The target is an archaeal manganese transport regulator.

Target sequence: MLETGSRIEALMRAHKRERGSVKLAEEYLEAVYEILQQRDGRVRPVDVAKALNVAPSTVKKVITRLCEKGYLRYQPYKVLELTEEGLARVRQLKHRHDTVSKLFQTLGLDELSAEVEAERMEHSLSETSTAVLEALLNTLESDLEVLHRVRSGVSEVLVGGGFLRRKD

Starting minibinder: DKAVDRLKAAIRAILEAFRESSPESFRIMVYALRVLLETMKQNGKGSKEMIDELLKLIDEIENS

Here is the predicted structure of the unmutated complex.
Amino acid sequence: MLETGSRIEALMRAHKRERGSVKLAEEYLEAVYEILQQRDGRVRPVDVAKALNVAPSTVKKVITRLCEKGYLRYQPYKVLELTEEGLARVRQLKHRHDTVSKLFQTLGLDELSAEVEAERMEHSLSETSTAVLEALLNTLESDLEVLHRVRSGVSEVLVGGGFLRRKD
Amino acid sequence: DKAVDRLKAAIRAILEAFRESSPESFRIMVYALRVLLETMKQNGKGSKEMIDELLKLIDEIENS
């Protein structure tokens, strides 16, 4: 719930820089899934538009494309439903997202920053690239000497680049 | 040899994805990969020749 709200915020911030450019319908598929979880599966296009603060016409285009790809089902006066293919795609995207987000958090980024970066990247990664990142993450989690060396240098990059870690 | 080529392709795709995300994300990942590879080399884990090839690839990508 609070985690779902934070993920929606990350999606909004990730897409702000690309507003007005061509958007992959799949970027919205994750957002639709998160909203469906919040509302116990009773979500209409207007609810998506409100949650993402985007124009209804934009949401209509996205829903149409996701239906054409076989990821959603929608009929007038009905609620949005994910297909089996849509759910499988969401799980694949969430796995990529979680891998990147966890990697960045392990490297020292705060949770919101890591979520924003993960959202930007997940659609550019392949399953092979994700597997390599998982191997990197596993190595960092299992070798504290390497992790400490990496985090020391990353802290200097974050200070210089504005990626300041949130104080706990 | 085919495995090395696939690994190089994966590393290139990863770094380009980070570059597309932000300059900071790119720099962080380049640094993290270098530290990992240098540490593996120092500890004798993996082929020194392969690690040097990967470090060279990372240099090429960073300077491109």
């Amino acid at each position: 719930m609070l985690e779902t709200g934070s993920r929606i915020e990350a999606l909004m911030r990730a897409h702000k820089r690309e507003r007005g450019s061509v958007k992959l319908a799949e970027e919205y598929l994750e957002a639709v899934y998160e909203i469906l979880q919040q509302r116990d599966g009773r979500v209409r296009p207007v609810d998506v538009a409100k949650a993402l603060n985007v124009a209804p016409s934009t949401v209509k285009k996205v829903i149409t494309r996701l239906c054409e790809k076989g990821y959603l089902r929608y009929q007038p006066y009905k609620v949005l439903e994910l297909t089996e293919e849509g759910l499988a795609r969401v799980r694949q995207l969430k796995h990529r997202h979680d891998t990147v987000s966890k990697l960045f958090q392990t490297l020292g980024l705060d949770e919101l920053s890591a979520e924003v970066e993960a959202e930007r990247m997940e659609h550019s990664l392949s399953e092979t690239s994700t597997a390599v990142l998982e191997a990197l993450l596993n190595t960092l989690e299992s070798d504290l000497e390497v992790l400490h060396r990496v985090r020391s240098g990353v802290s200097e990059v974050l200070v210089g680049g504005g990626f300041l870690r949130r104080k706990d | 040899d085919k495995a090395v080529d696939r690994l190089k392709a994966a590393i290139r795709a990863i770094l380009e994805a980070f570059r597309e995300s932000s300059p900071e994300s790119f720099r962080i990942m380049v640094y993290a990969l270098r530290v990992l590879l240098e540490t593996m080399k120092q500890n004798g884990k993996g082929s020194k020749e392969m690690i040097d090839e990967l470090l060279k690839l990372i240099d090429e990508i960073e300077n491109s």

Every structure and effect reported here is computed, not measured.

Round 1 tries R27V in binder helix 2, where the arginine only grazes target V157 and G161. The edit is predicted to make the binder bind worse, so the starting design remains the parent. The variant cannot be placed reliably on the target, and the arginine's light contacts do not explain the loss.

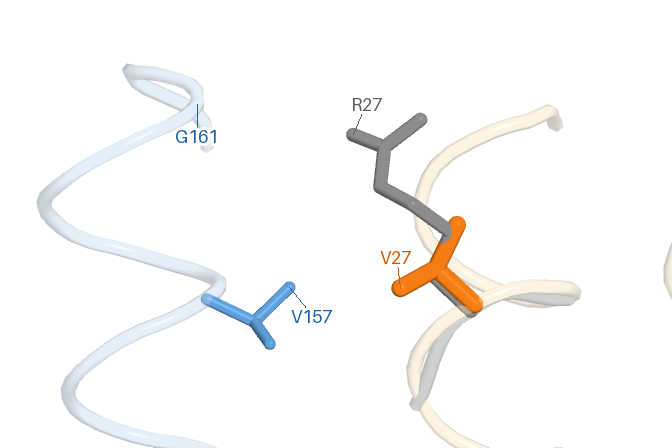
R27V beside target V157 and G161, with the old side chain gray, the new one orange and target residues blue. Each close-up shows one of several predicted models, with close polar atoms joined by dashes; the text counts only contacts that most of the models share.

Round 2 tries T39D in helix 2. The threonine rests on target V146 and hydrogen-bonds to R149. With T39D, the binder's modelled hold loosens, and the edit is dropped. The aspartate keeps the V146 contact and forms a salt bridge with R149, but it also lies near target D143. Repulsion between the two acids may outweigh the new bridge.

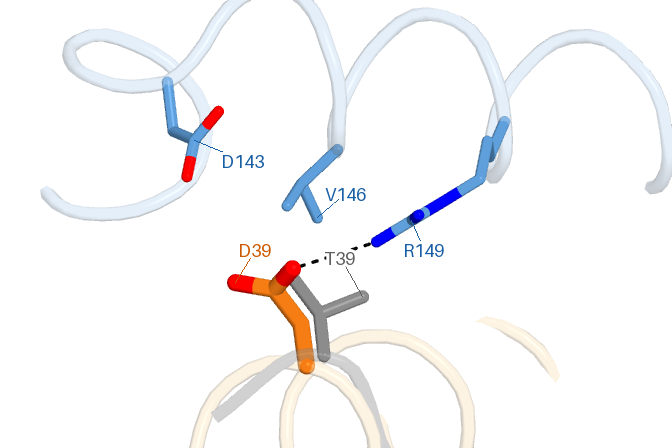
T39D with target D143, V146 and R149.

Round 3 tries Q42A, shortening a helix 2 glutamine that brushes target R149. The edit leaves predicted binding about where it was and is not kept. The alanine has no steady partner, and binder F18 loses contact with target L133. Neither contact seems to contribute much here.

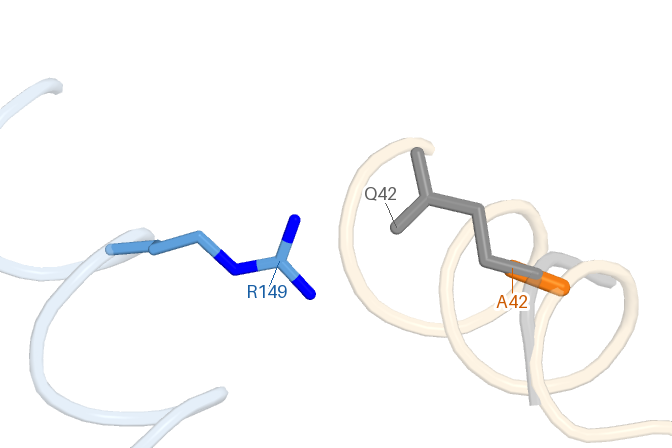
Q42A next to target R149.

Round 4 tries Q42F, putting an aromatic ring in place of the same glutamine beside target R149. Relative to the parent, predicted affinity decreases, and Q42 stays. No dependable bound arrangement emerges. Since alanine is tolerated, the ring's bulk is a likelier cause than the loss of the amide.

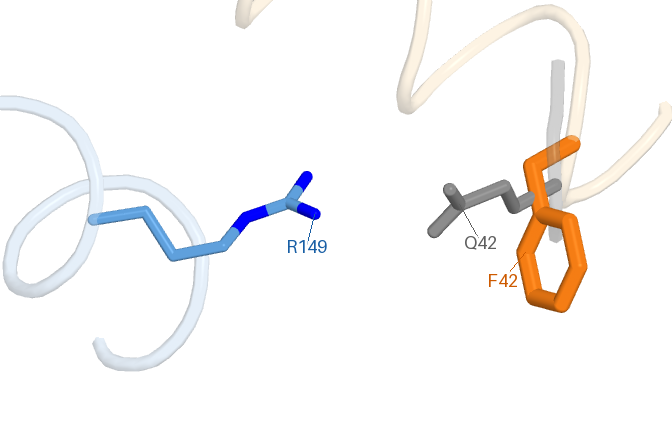
Q42F next to target R149.

Round 5 tries N43R at a helix 2 asparagine with no lasting target contact. When it is introduced, computed binding improves, and this design becomes the parent. The arginine forms salt bridges with target D143 and E145, while binder F18 loses its contact with target L133. A long, positive side chain probably helps by reaching an acidic patch that asparagine leaves unused.

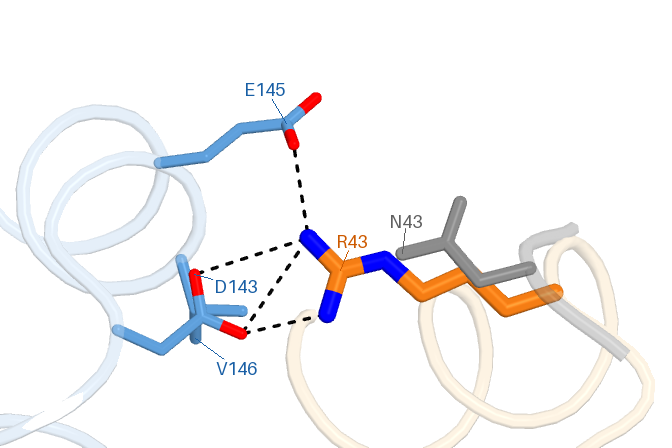
N43R with target D143, E145 and V146.

Round 6 tries L36S in helix 2, where the leucine lies against target L136. The binder is predicted to bind much as before, and L36 stays. The serine only skims target L136 and V146, which suggests that the leucine's packing is not a major support of the interface.

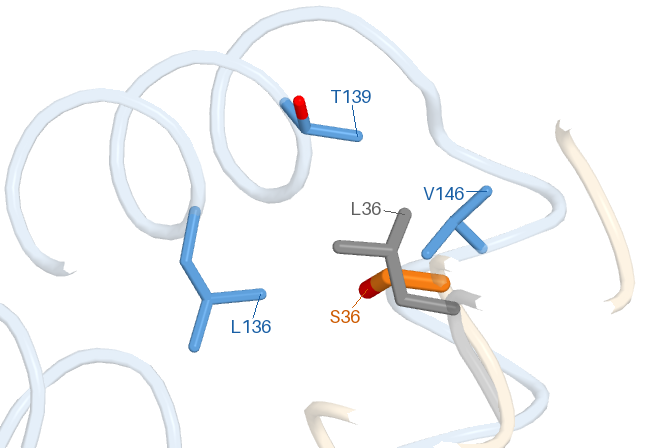
L36S with target L136, T139 and V146.

Round 7 tries M29K in helix 2. The methionine nestles against target L103 and L136. With M29K, the predicted hold loosens sharply, and the edit is discarded. The variant's placement is too uncertain to assign contacts. Lysine resembles methionine in length and flexibility, so the likely cost is burying a charge among hydrophobic side chains, away from water.

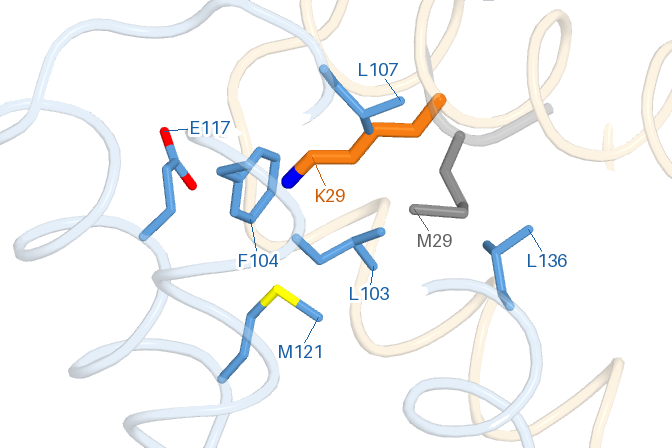
M29K laid onto the parent's pose, with target L103, F104, L107, E117, M121 and L136.

Round 8 tries S25E in helix 2, where the serine sits against target F104 and hydrogen-bonds to E117. The edit severely impairs predicted binding, and S25 stays. No trustworthy model of the complex results. Judging from the parent, glutamate probably crowds a tight site and faces target E117 with a negative charge in place of a hydrogen-bond donor.

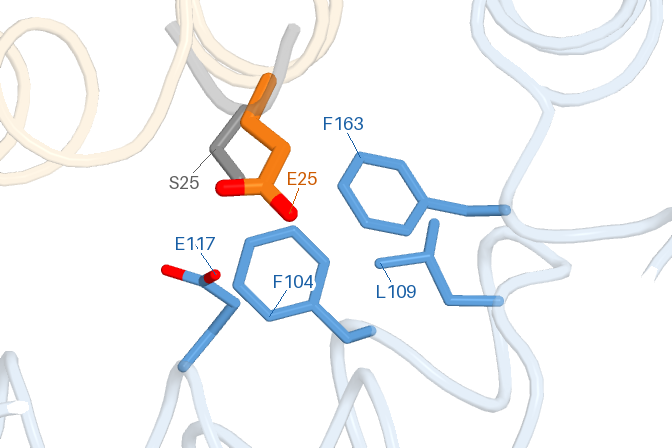
S25E with target F104, L109, E117 and F163.

Round 9 tries E24Q at a helix 2 glutamate that has no steady target contact in the parent. Expected affinity increases, and E24Q joins N43R in the new parent. The glutamine lies against F163 in a target loop. The two side chains are nearly the same size, so removing the negative charge plausibly makes it easier to settle against the ring.

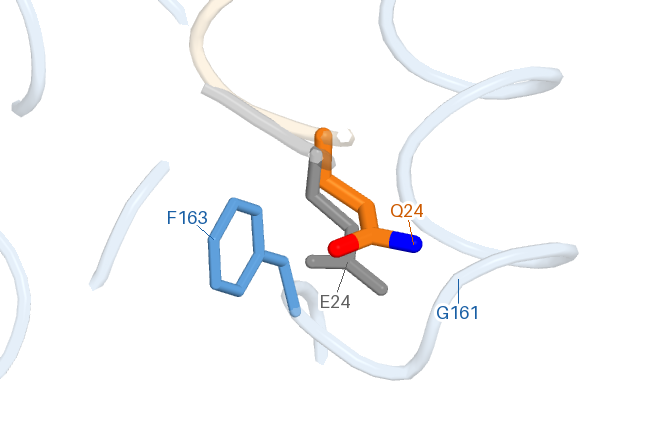
E24Q near target G161 and F163.

Round 10 tries Y31V in helix 2. The tyrosine covers target V150 and G153 and hydrogen-bonds to the backbone of R149. When Y31V enters the parent, modelled binding improves, and the edit is carried forward. The valine meets target G153, V154 and V157. Elsewhere, binder A17, I28 and M29 gain contacts with target M121, L109 and F104, respectively. Binder M29 leaves target L136, and binder T39 loses its hydrogen bond to target R149. The smaller side chain may let the helices seat together more comfortably.

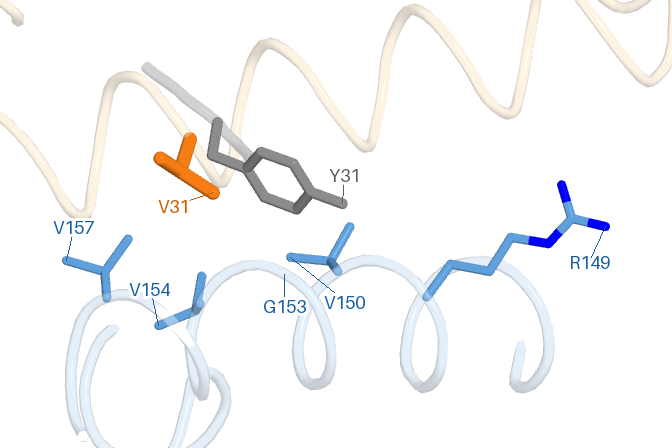
Y31V along target R149, V150, G153, V154 and V157.

Round 11 tries Q24R, replacing the glutamine that rests on target F163. The binder is expected to bind about equally well, so Q24 stays. The arginine keeps that contact and forms a salt bridge with target E117, but approaches the positive target R120. Binder S21 loses its hydrogen bond to E117, and binder I28 leaves target L109. Gains and losses may cancel.

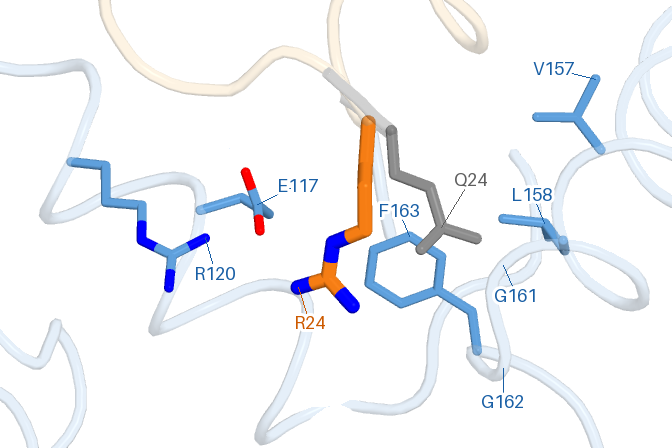
Q24R with nearby target residues, including E117, R120 and F163.

Round 12 tries I14M in helix 1, where the isoleucine contacts target S129, V132 and L133. With I14M, the computed hold is essentially unchanged, and I14 stays. Methionine touches the same residues, while binder A17 shifts from target M121 to S124. Binder S21 moves its hydrogen bond from target E117 to S124 and picks up M121. The site appears to accept either hydrophobic shape.

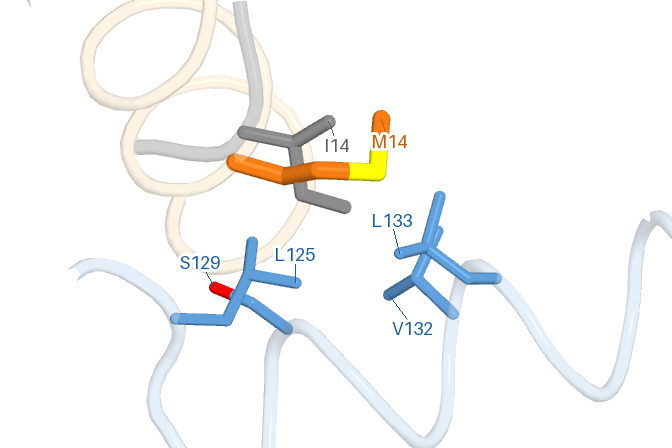
I14M with target L125, S129, V132 and L133.

Round 13 tries L36F, enlarging the helix 2 leucine that touches target L136. The edit hardly moves predicted binding and is set aside. The ring reaches target L136, T139 and V146, and binder M40 also meets V146, but binder S21 loses its bond to target E117. Together with L36S, this suggests that side-chain size matters little here.

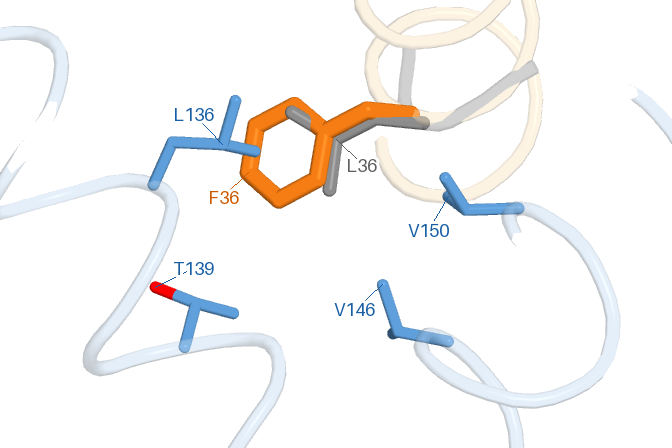
L36F with target L136, T139, V146 and V150.

Round 14 tries L7F in helix 1, where the leucine leans on target V132. Predicted affinity is roughly maintained, and the parent stands. Phenylalanine finds only the same partner, so its extra surface probably goes unused. The hydrogen bond to target E117 passes from binder S21 to S22, and binder A17 and I28 lose their contacts with target M121 and L109.

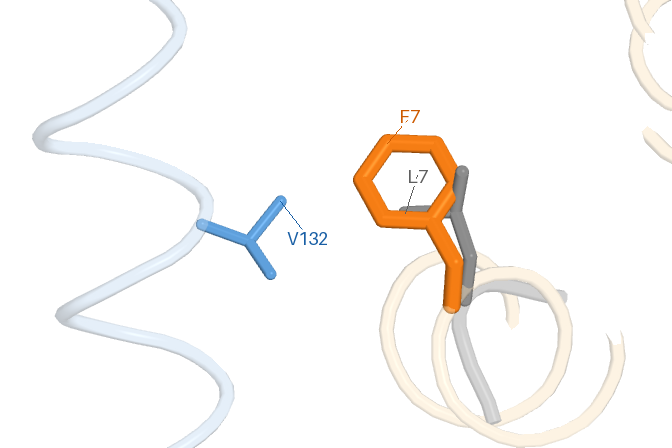
L7F beside target V132.

Round 15 tries S25D at the serine that touches target F104 and hydrogen-bonds to E117. When it is introduced, computed binding declines, and S25 stays. The aspartate still touches both residues, but like charges now meet where the hydrogen bond was. Binder I28 and M29 also lose contact with target L109 and F104. Repulsion from E117 would account for both acidic edits here, with glutamate's extra length perhaps explaining its larger penalty.

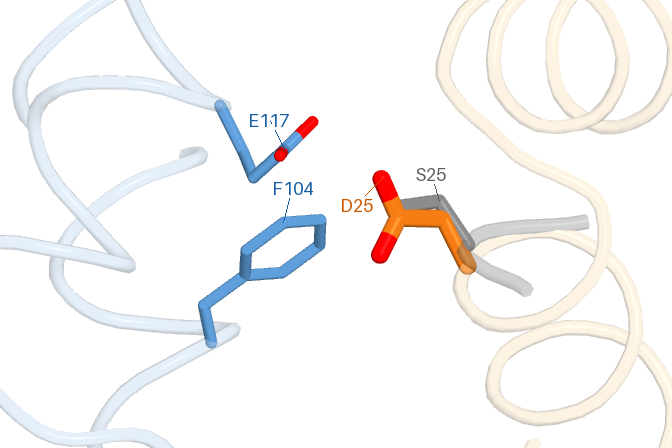
S25D with target F104 and E117.

Round 16 tries E20R, reversing the charge of a helix 1 residue with no stable target contact in the parent. The binder is predicted to bind about the same, and E20 stays. The arginine makes only glancing contact with target R17, so this position probably faces mostly solvent.

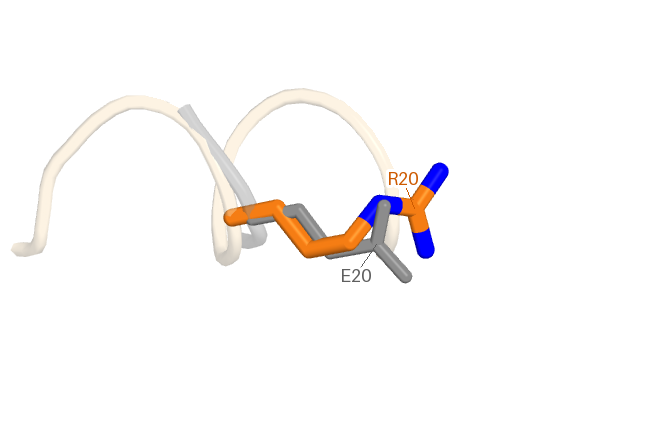
E20R, with no target residue close enough to be drawn.

The best design overall is E24Q+Y31V+N43R. It is predicted to bind far better than the starting design, and its interface is modelled with confidence.

Final sequence: DKAVDRLKAAIRAILEAFRESSPQSFRIMVVALRVLLETMKQRGKGSKEMIDELLKLIDEIENS

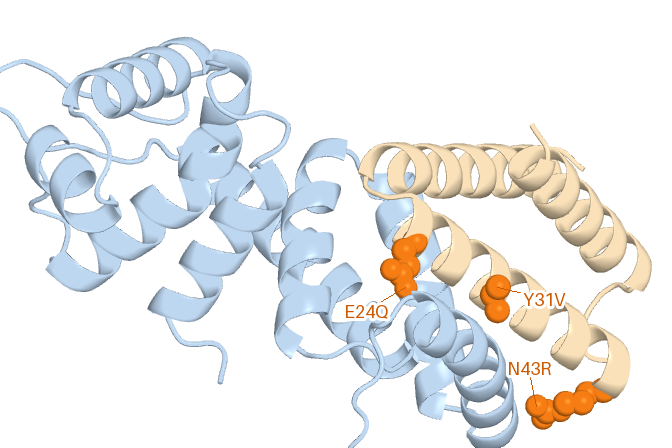
The final complex, with the target pale blue, the binder pale orange and the side chains changed by E24Q+Y31V+N43R as orange spheres.

Against this target, the predictions favor a hydrophobic face on binder helix 2. M29 meets target L103 and F104, I28 meets target L109, V154 and L158, and V35 meets target R149 and V150. At position 31, compact valine is preferred to tyrosine opposite target G153. Helix 1 adds I14 against target V132 and L133, and F18 against target F104 and M121. The roles of binder F18, I28 and V35 are inferred from contacts alone.

Around that face, the predictions favor a small hydrogen-bond donor at binder position 25 for target E117, glutamine or arginine at 24 against target F163, and arginine at 43 for target D143 and E145. Binder positions 7, 14, 20 and 36 tolerate the edits tried without benefiting. The changes to avoid in the binder are lysine at 29, acids at 25 or 39 beside the target's own acids and, for less clear reasons, valine at 27 and phenylalanine at 42.